Engineer: The surface our binder covers is mostly a strand and the long loop after it, on a bacterial RCK C-terminal domain-containing protein. The binder is a helical miniprotein of 78 residues.

Target: MENRFRDYNLALFCGGRRVFASQGKGLRPLVECLDACRDLRDCVLHDKIMGLAAARLAADSGIVREIAARTASEPAARFLESRGIPLEAEGTVPAILTQDGSAVCPGERIALAVEDPVRFEKEIRAMLASGAAGIPAGQ

Starting design: NEEAEIADLLVRNFEAFGRMLRRRPPASFDEREFRRVRRRIERLARRGRLRAARRAFRRYARQLGDDAQDLFEDMFPQ

This is the structural model for those sequences.
């Protein structure tokens, strides 16, 4: 319910068991989760903030059957609906912005701009490899 | 043009914030105050004052309590 994300920001459940959990922020914990669990199927993903980038990664992985979030972006919700992945979210917002409010988050910009799923994943991983320290918004 | 797009998203995020608040309003929620803050945010955003608009948004969310602040932080993570 409202305290689903008290003990984690991200968790993956398969067969009723929690097989992954993280209190990390951003897309890195999700990528780690999907990599670690790449052989699993029909799992339920709990992710506190479900942006389009997270939605695309989850859907493209083939691991995730259903998603529960606290907050989802409108593009993420539309995308998940188009892919037939149920989403439970407490609220939906037009955009997820940077902390200072000056830009759309870098992962979201990539997800909105890069249609090809192979290229999308490469760009997300390249962004994460360069670290959190100053990936410019709007490149 | 990109600045104008972000300004629009900021205002629309504030509108969505209001819709979510109205589902379970905090005790201090007041429609007149919400509209006043919305106009201020919109005015700031239209002038390119995006950081100031975000600060006004954040300040309002903090005034409403922890649940509203959590919702704000989801829209502006980190």
């Amino acid at each position: 319910m409202e305290n689903r994300f008290r003990d984690y920001n991200l968790a993956l459940f398969c067969g009723g068991r929690r097989v992954f959990a993280s209190q990390g922020k951003g897309l890195r914990p999700l990528v780690e989760c999907l990599d670690a669990c790449r052989d699993l199927r029909d799992c339920v993903l709990h992710d506190k903030i479900m942006g389009l980038a997270a939605a695309r990664l989850a859907a493209d992985s083939g691991i995730v059957r259903e998603i529960a979030a606290r907050t989802a972006s409108e593009p993420a919700a539309r995308f998940l609906e188009s892919r037939g992945i149920p989403l439970e979210a407490e609220g939906t917002v037009p955009a997820i912005l940077t902390q200072d409010g000056s830009a759309v988050c870098p992962g979201e910009r990539i997800a909105l701009a890069v249609e090809d799923p192979v290229r999308f994943e490469k760009e997300i991983r390249a962004m994460l490899a360069s670290g959190a320290a100053g990936i410019p918004a709007g490149q | 043009n990109e600045e104008a797009e972000i300004a629009d998203l900021l205002v629309r995020n504030f509108e969505a914030f209001g819709r979510m608040l109205r589902r379970r309003p905090p005790a201090s929620f007041d429609e007149r105050e919400f509209r006043r803050v919305r106009r201020r945010i919109e005015r700031l955003a239209r002038r390119g004052r995006l950081r100031a608009a975000r600060r006004a948004f954040r300040r309002y969310a903090r005034q409403l309590g922890d649940d509203a602040q959590d919702l704000f932080e989801d829209m502006f993570p980190q």

How do they meet?

Analyst: Every structure and binding effect we discuss is a computational prediction, not a measurement. Binder helix 1 lies along the target's E90 to A95 and also reaches S102 and A103. Helix 3 meets the target loop around D100, while helix 4 and the tail after it cover the target's I49, R70, T71, I96 and L97.

Engineer: In helix 1, N13 hydrogen-bonds to the backbone of target A95. Is N13→S predicted to enhance binding?

Analyst: No, predicted binding is essentially unaltered, so the starting sequence remains the working design. Serine gives up the hydrogen bond and rests against target P94. Elsewhere, binder D70 gains a salt bridge to target R70 and binder Q78 meets target P136. The bond may be dispensable, or these contacts may compensate.

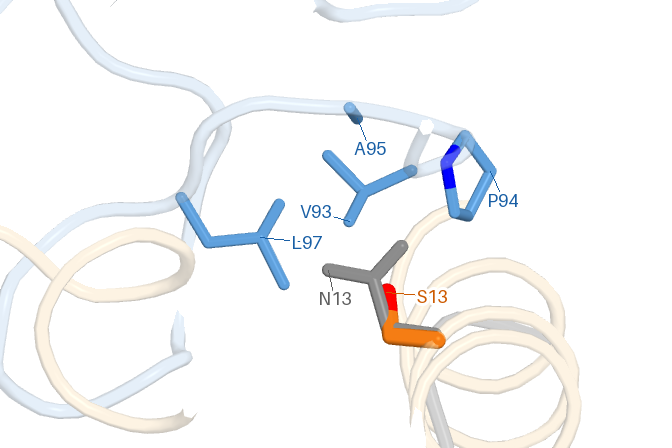
N13→S, with the old side chain in gray, the new one in orange, and target V93, P94, A95 and L97 in blue. In every panel, a dashed line is a polar contact in that particular model; the text goes by what most predictions agree on, which may be fewer bonds.

Engineer: L10, also in helix 1, only grazes target L97 and G101. Would swapping the working design for the L10→I candidate improve our hit?

Analyst: Yes, a predicted improvement, and it carries forward. Isoleucine touches the same residues just as lightly, while binder R51 now leans on target D100. Branching nearer the backbone might settle the helix differently, but the contacts offer little explanation.

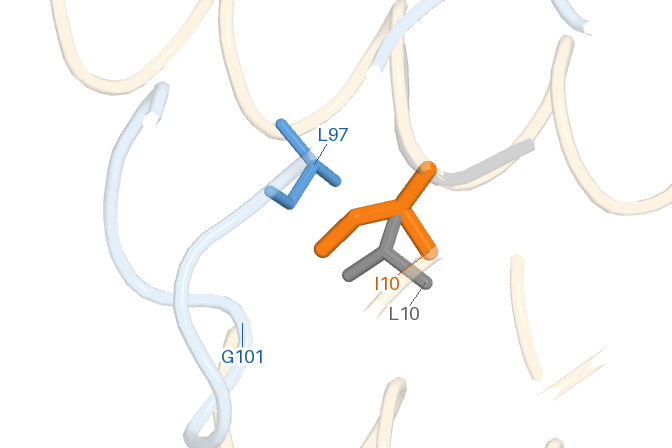
L10→I beside target L97 and G101.

Engineer: E3, near the start of helix 1, has no lasting contact with the target. Is the E3→A candidate a stronger binder in the predictions?

Analyst: No, about equivalent, so E3 stays. Alanine makes no lasting contact either, although binder M20 picks up target T92 and V93. This glutamate probably contributes little to the interface.

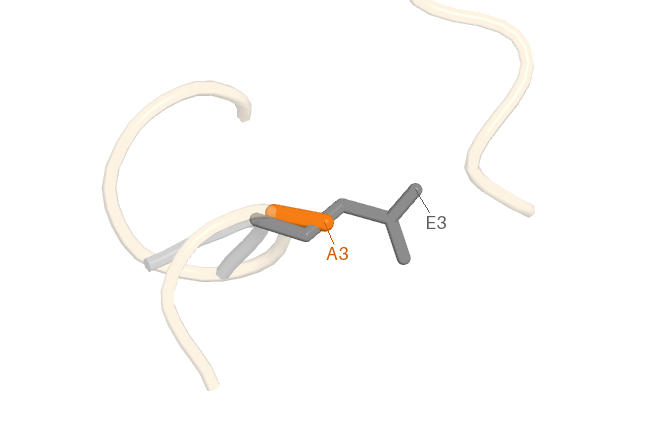
E3→A, with no target residue near enough to draw.

Engineer: N13→F puts an aromatic ring in place of the amide that bonds to target A95. Does this candidate lose predicted affinity?

Analyst: Yes, a great deal of predicted affinity is lost, and N13 stays. No reliable bound arrangement emerges, so there are no new contacts to describe. The ring may be too bulky for a position so near the target's backbone.

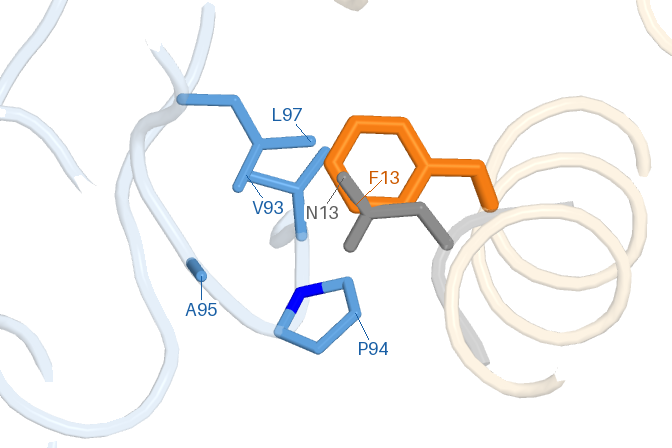
N13→F with target V93, P94, A95 and L97.

Engineer: I6 in helix 1 sits against target S102, A103 and V104. How would you describe the impact of I6→Q on binding?

Analyst: Strongly negative, the predictions say, so we keep I6. Glutamine still meets target S102 and A103 but loses V104, while binder R54 adds contact with target Q99. A flexible polar amide is probably a poor replacement for a compact hydrophobic group on this patch.

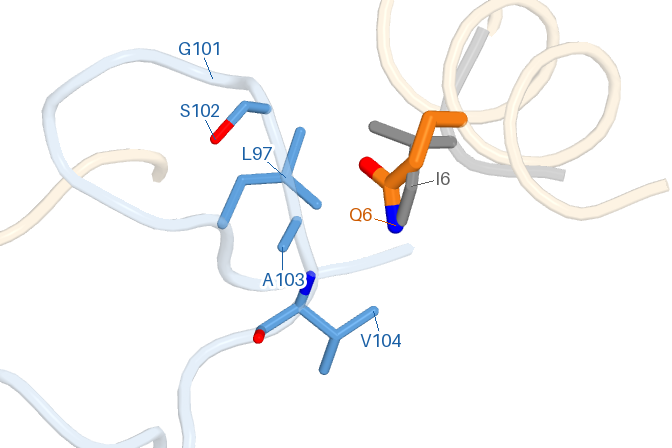
I6→Q with target L97 and G101 through V104.

Engineer: M75 in helix 4 lies against target V93, and its backbone hydrogen-bonds to that of target L97. With M75→V, is binding tightened or loosened?

Analyst: Greatly loosened, by the look of the prediction, and M75 stays. Valine keeps both interactions, but binder A16 shifts from target P94 to V93, and binder R51 and R54 lose their packing against target D100 and G101 respectively. The shorter, branched side chain may reach V93 only by shifting the rest of the binder.

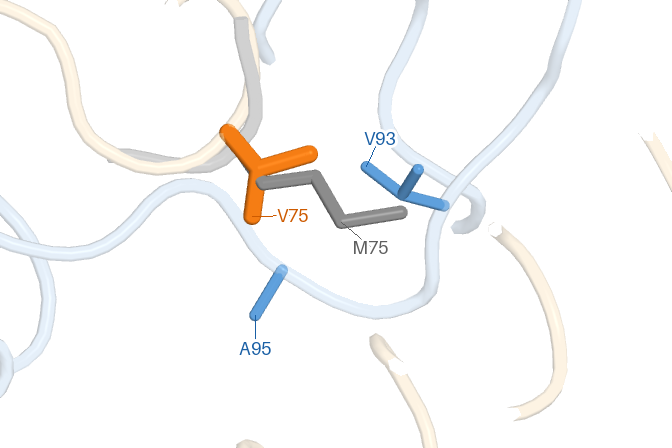
M75→V near target V93 and A95.

Engineer: N13→H places an imidazole where asparagine bonds to the backbone of target A95. Does that enhance modelled binding?

Analyst: No, it sharply reduces modelled binding, and the substitution is dropped. Histidine keeps the hydrogen bond and touches target V93, P94, A95 and L97. However, contacts along helix 1 rearrange, and helix 3 loses packing against target D100 and G101. As with phenylalanine, a rigid ring seems hard to accommodate, however good its local contacts look.

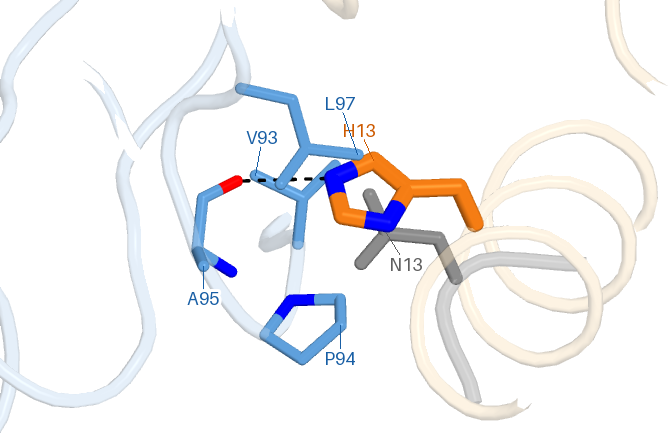
N13→H among target V93, P94, A95 and L97.

Engineer: D74 in helix 4 forms a salt bridge with target R70, hydrogen-bonds to T71, and nestles against I49 and T71. Would moving to the D74→Y candidate improve our hit?

Analyst: No, a large predicted setback, so D74 remains. Tyrosine spreads over target K48, I49, R70 and T71 and hydrogen-bonds to R70. The salt bridge and the T71 bond disappear, as does binder R23's bond to target E90. Broader contact apparently cannot replace a small, well-placed negative charge.

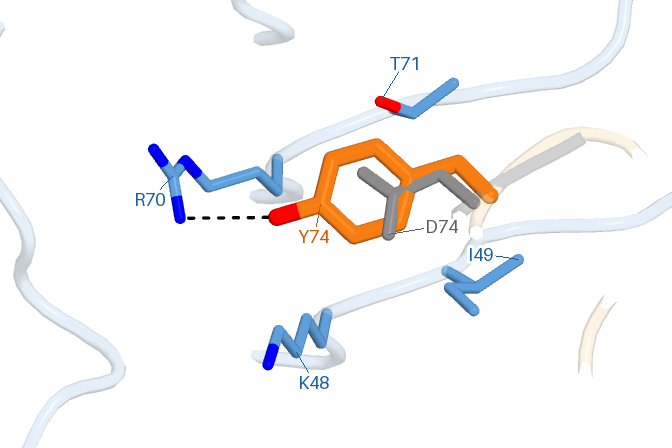
D74→Y with target K48, I49, R70 and T71.

Engineer: L50 in helix 3 touches target S102. Is the L50→Y candidate expected to be a stronger binder than the working design?

Analyst: No, it is expected to be weaker, and L50 stays. Tyrosine reaches target G101 as well as S102, while binder R54 loses its contact with G101. The larger ring may compete with its neighbour for that part of the loop.

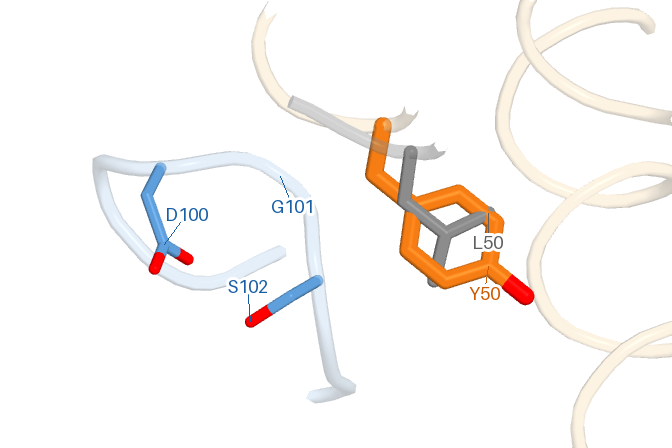
L50→Y beside target D100, G101 and S102.

Engineer: R58→E reverses a charge in helix 3, where the arginine has no consistent target contact. Does the candidate lose computed affinity?

Analyst: No, it gains computed affinity, and E58 joins I10 in the working design. Glutamate has no consistent partner either, so contacts don't explain the gain. Longer-range electrostatics could, as could reduced repulsion within this arginine-rich helix.

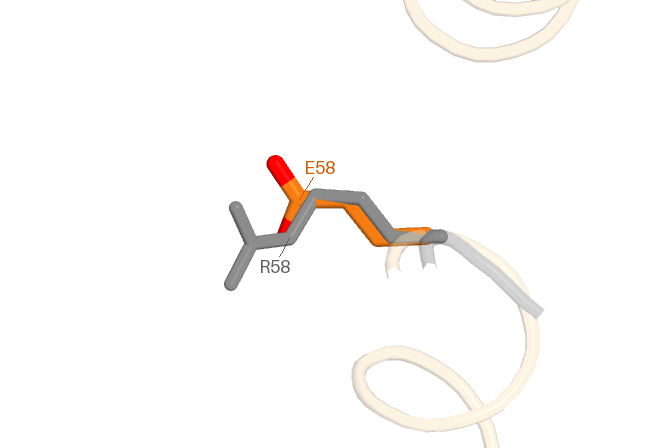
R58→E, with no target residue within drawing distance.

Engineer: Consider N13→S on this new background, again replacing the side chain that bonds to target A95. What is its impact on binding?

Analyst: Most likely negligible, according to the prediction, so N13 stays. Serine again meets target P94, binder A16 moves from P94 to target V93, and binder L50 leaves target S102. The hydrogen bond appears to be optional.

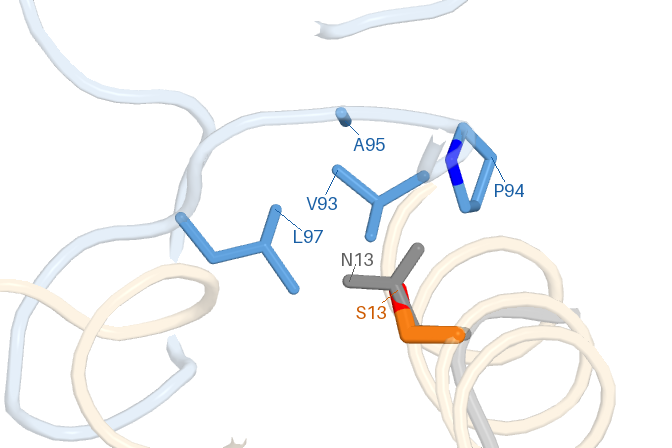
N13→S alongside target V93, P94, A95 and L97.

Engineer: R54 in helix 3 hydrogen-bonds to the backbone of target Q99 and lies across D100 and G101. Does R54→Q tighten or loosen binding?

Analyst: It loosens it, by the look of the model, so we keep R54. Glutamine preserves those contacts, but others shift, with binder I6 and L50 both leaving target S102. Arginine's positive charge beside target D100, or its length, may help seat the binder.

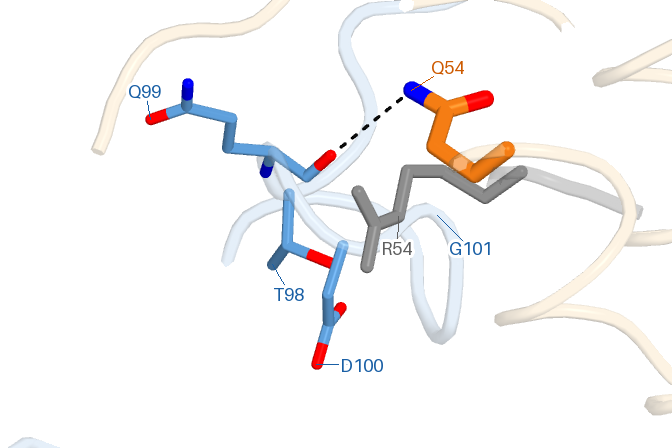
R54→Q with target T98, Q99, D100 and G101.

Engineer: R24, in the loop after helix 1, makes no persistent contact with the target. Does R24→H enhance predicted binding?

Analyst: No, predicted binding is about the same, and R24 stays. Histidine also finds no persistent partner, which suggests that this position matters little to the interface.

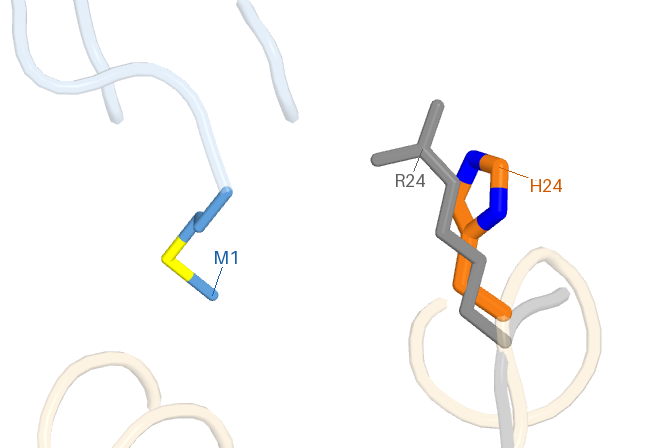
R24→H with target M1.

Engineer: P77 in the binder's tail rests on target I96. Would trading the working design for the P77→A candidate be an improvement?

Analyst: No, a major setback is predicted, and proline stays. Alanine touches target I49 instead of I96, while binder Q78 gains a backbone hydrogen bond to target L97 and contact with C105. Proline restricts backbone rotation, so removing it probably lets the tail slip into a less favorable position.

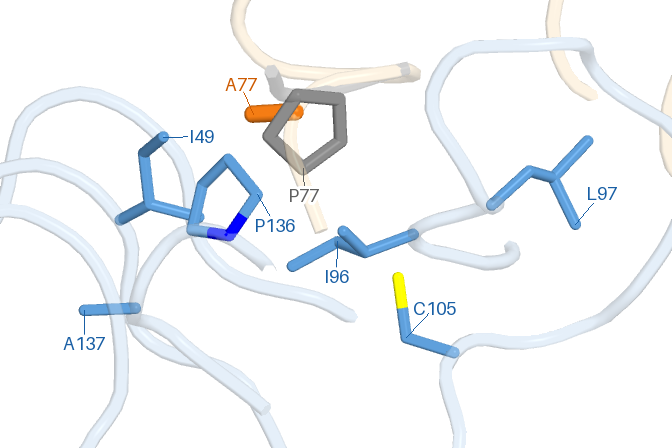
P77→A with target residues including I49, I96, L97 and C105.

Engineer: Its neighbour F76 lies against target L97 and G101. Is the F76→W candidate modelled as a stronger binder?

Analyst: No, it is modelled as much weaker, so F76 stays. Tryptophan keeps target L97 but trades G101 for Q99, where it adds a backbone hydrogen bond. Binder L9, A16 and R54 lose contact with target L97, P94 and G101 respectively. The larger ring may wedge the surfaces apart.

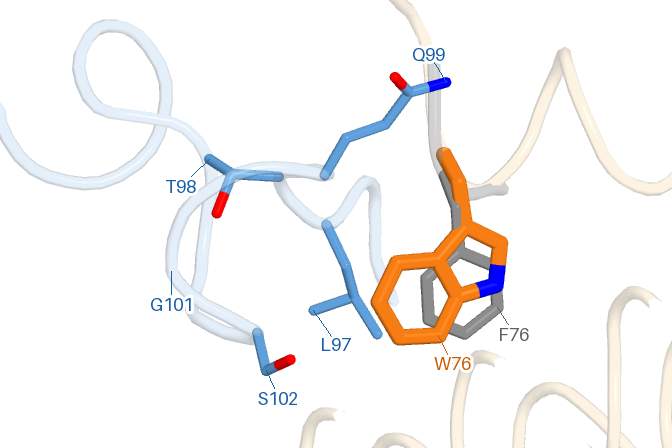
F76→W with target L97, T98, Q99, G101 and S102.

Engineer: P77→N puts a polar side chain where proline meets target I96. Does that candidate lose affinity in the predictions?

Analyst: Yes, the predicted loss is large, and P77 is retained. Asparagine leaves I96 and bonds backbone to backbone with target L97, while binder Q78 reaches target C105. Both replacements lose I96, suggesting that proline's shape holds the tail on that hydrophobic spot.

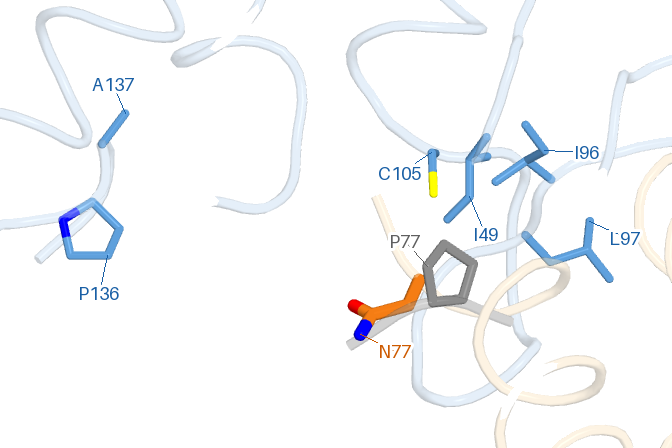
P77→N near target residues including I49, I96, L97 and C105.

Engineer: In the working design, M20 of helix 1 touches target G91. How would you describe the impact of M20→I?

Analyst: Positive, most likely: predicted binding improves, and I20 enters the working design. Isoleucine touches the same glycine, so the contacts don't show why. A less flexible hydrophobic side chain may give up less freedom when it settles on the strand.

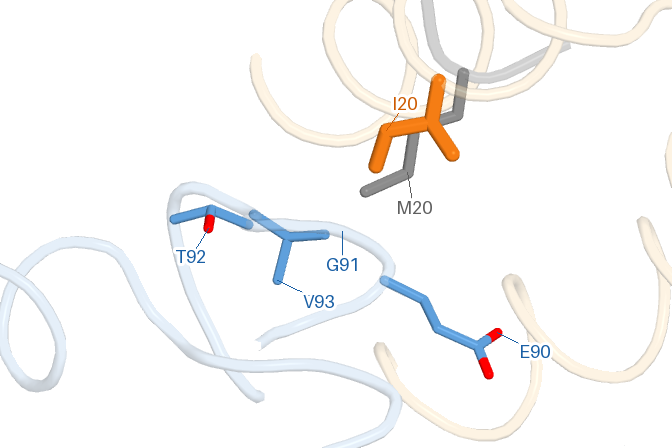
M20→I beside target E90, G91, T92 and V93.

Engineer: N13→L replaces the amide bonded to target A95 with a hydrocarbon of similar size. Is binding tightened or loosened?

Analyst: Seemingly neither, in the prediction, so N13 stays. Leucine exchanges the hydrogen bond for contact with target V93, P94 and L97. Binder A16 leaves target P94, and binder P77 loses a backbone bond to target Q99. Taken with serine, histidine and phenylalanine, this suggests that size and shape matter more here than polarity.

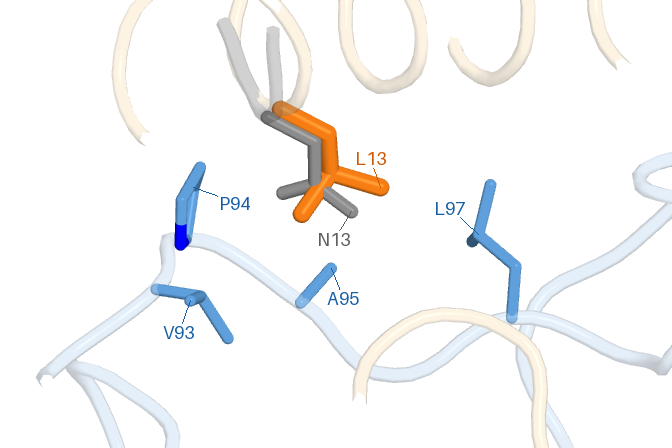
N13→L with target V93, P94, A95 and L97.

Engineer: Which design comes out best overall?

Analyst: The one carrying L10→I, R58→E and M20→I, which is predicted to bind far better than the start and has a confidently modelled interface.

Final design: NEEAEIADLIVRNFEAFGRILRRRPPASFDEREFRRVRRRIERLARRGRLRAARRAFERYARQLGDDAQDLFEDMFPQ

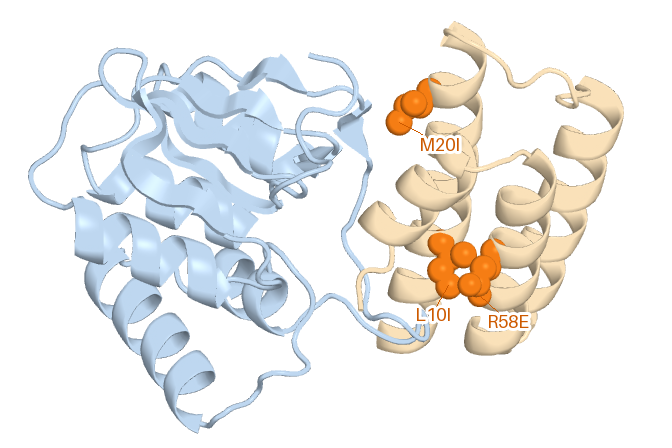
The whole final complex, with the target in pale blue, the binder in pale orange, and side chains that differ from the start as orange spheres.

Engineer: So what does this target want from a binder?

Analyst: The predictions favor a closely fitted run at binder positions 74 to 77: aspartate for target R70 and T71, methionine for V93, phenylalanine for L97 and G101, and proline for I96. Along the target loop from Q99 to V104, they favor the binder's hydrophobic I6 and L50 and its long, positive R54.

Binder position 13 accepts asparagine, serine or leucine, and the substitutions at 3 and 24 make little difference. The predicted gains come where contact is light or absent, with isoleucine at 10 and 20 and glutamate at 58.

On the binder, the predictions argue against aromatic rings at 13, 50 and 74, a larger ring at 76, glutamine at 6 or 54, valine at 75, and giving up proline at 77. They favor side chains that fit without dislodging their neighbours, since extra contacts at one position often come with losses elsewhere.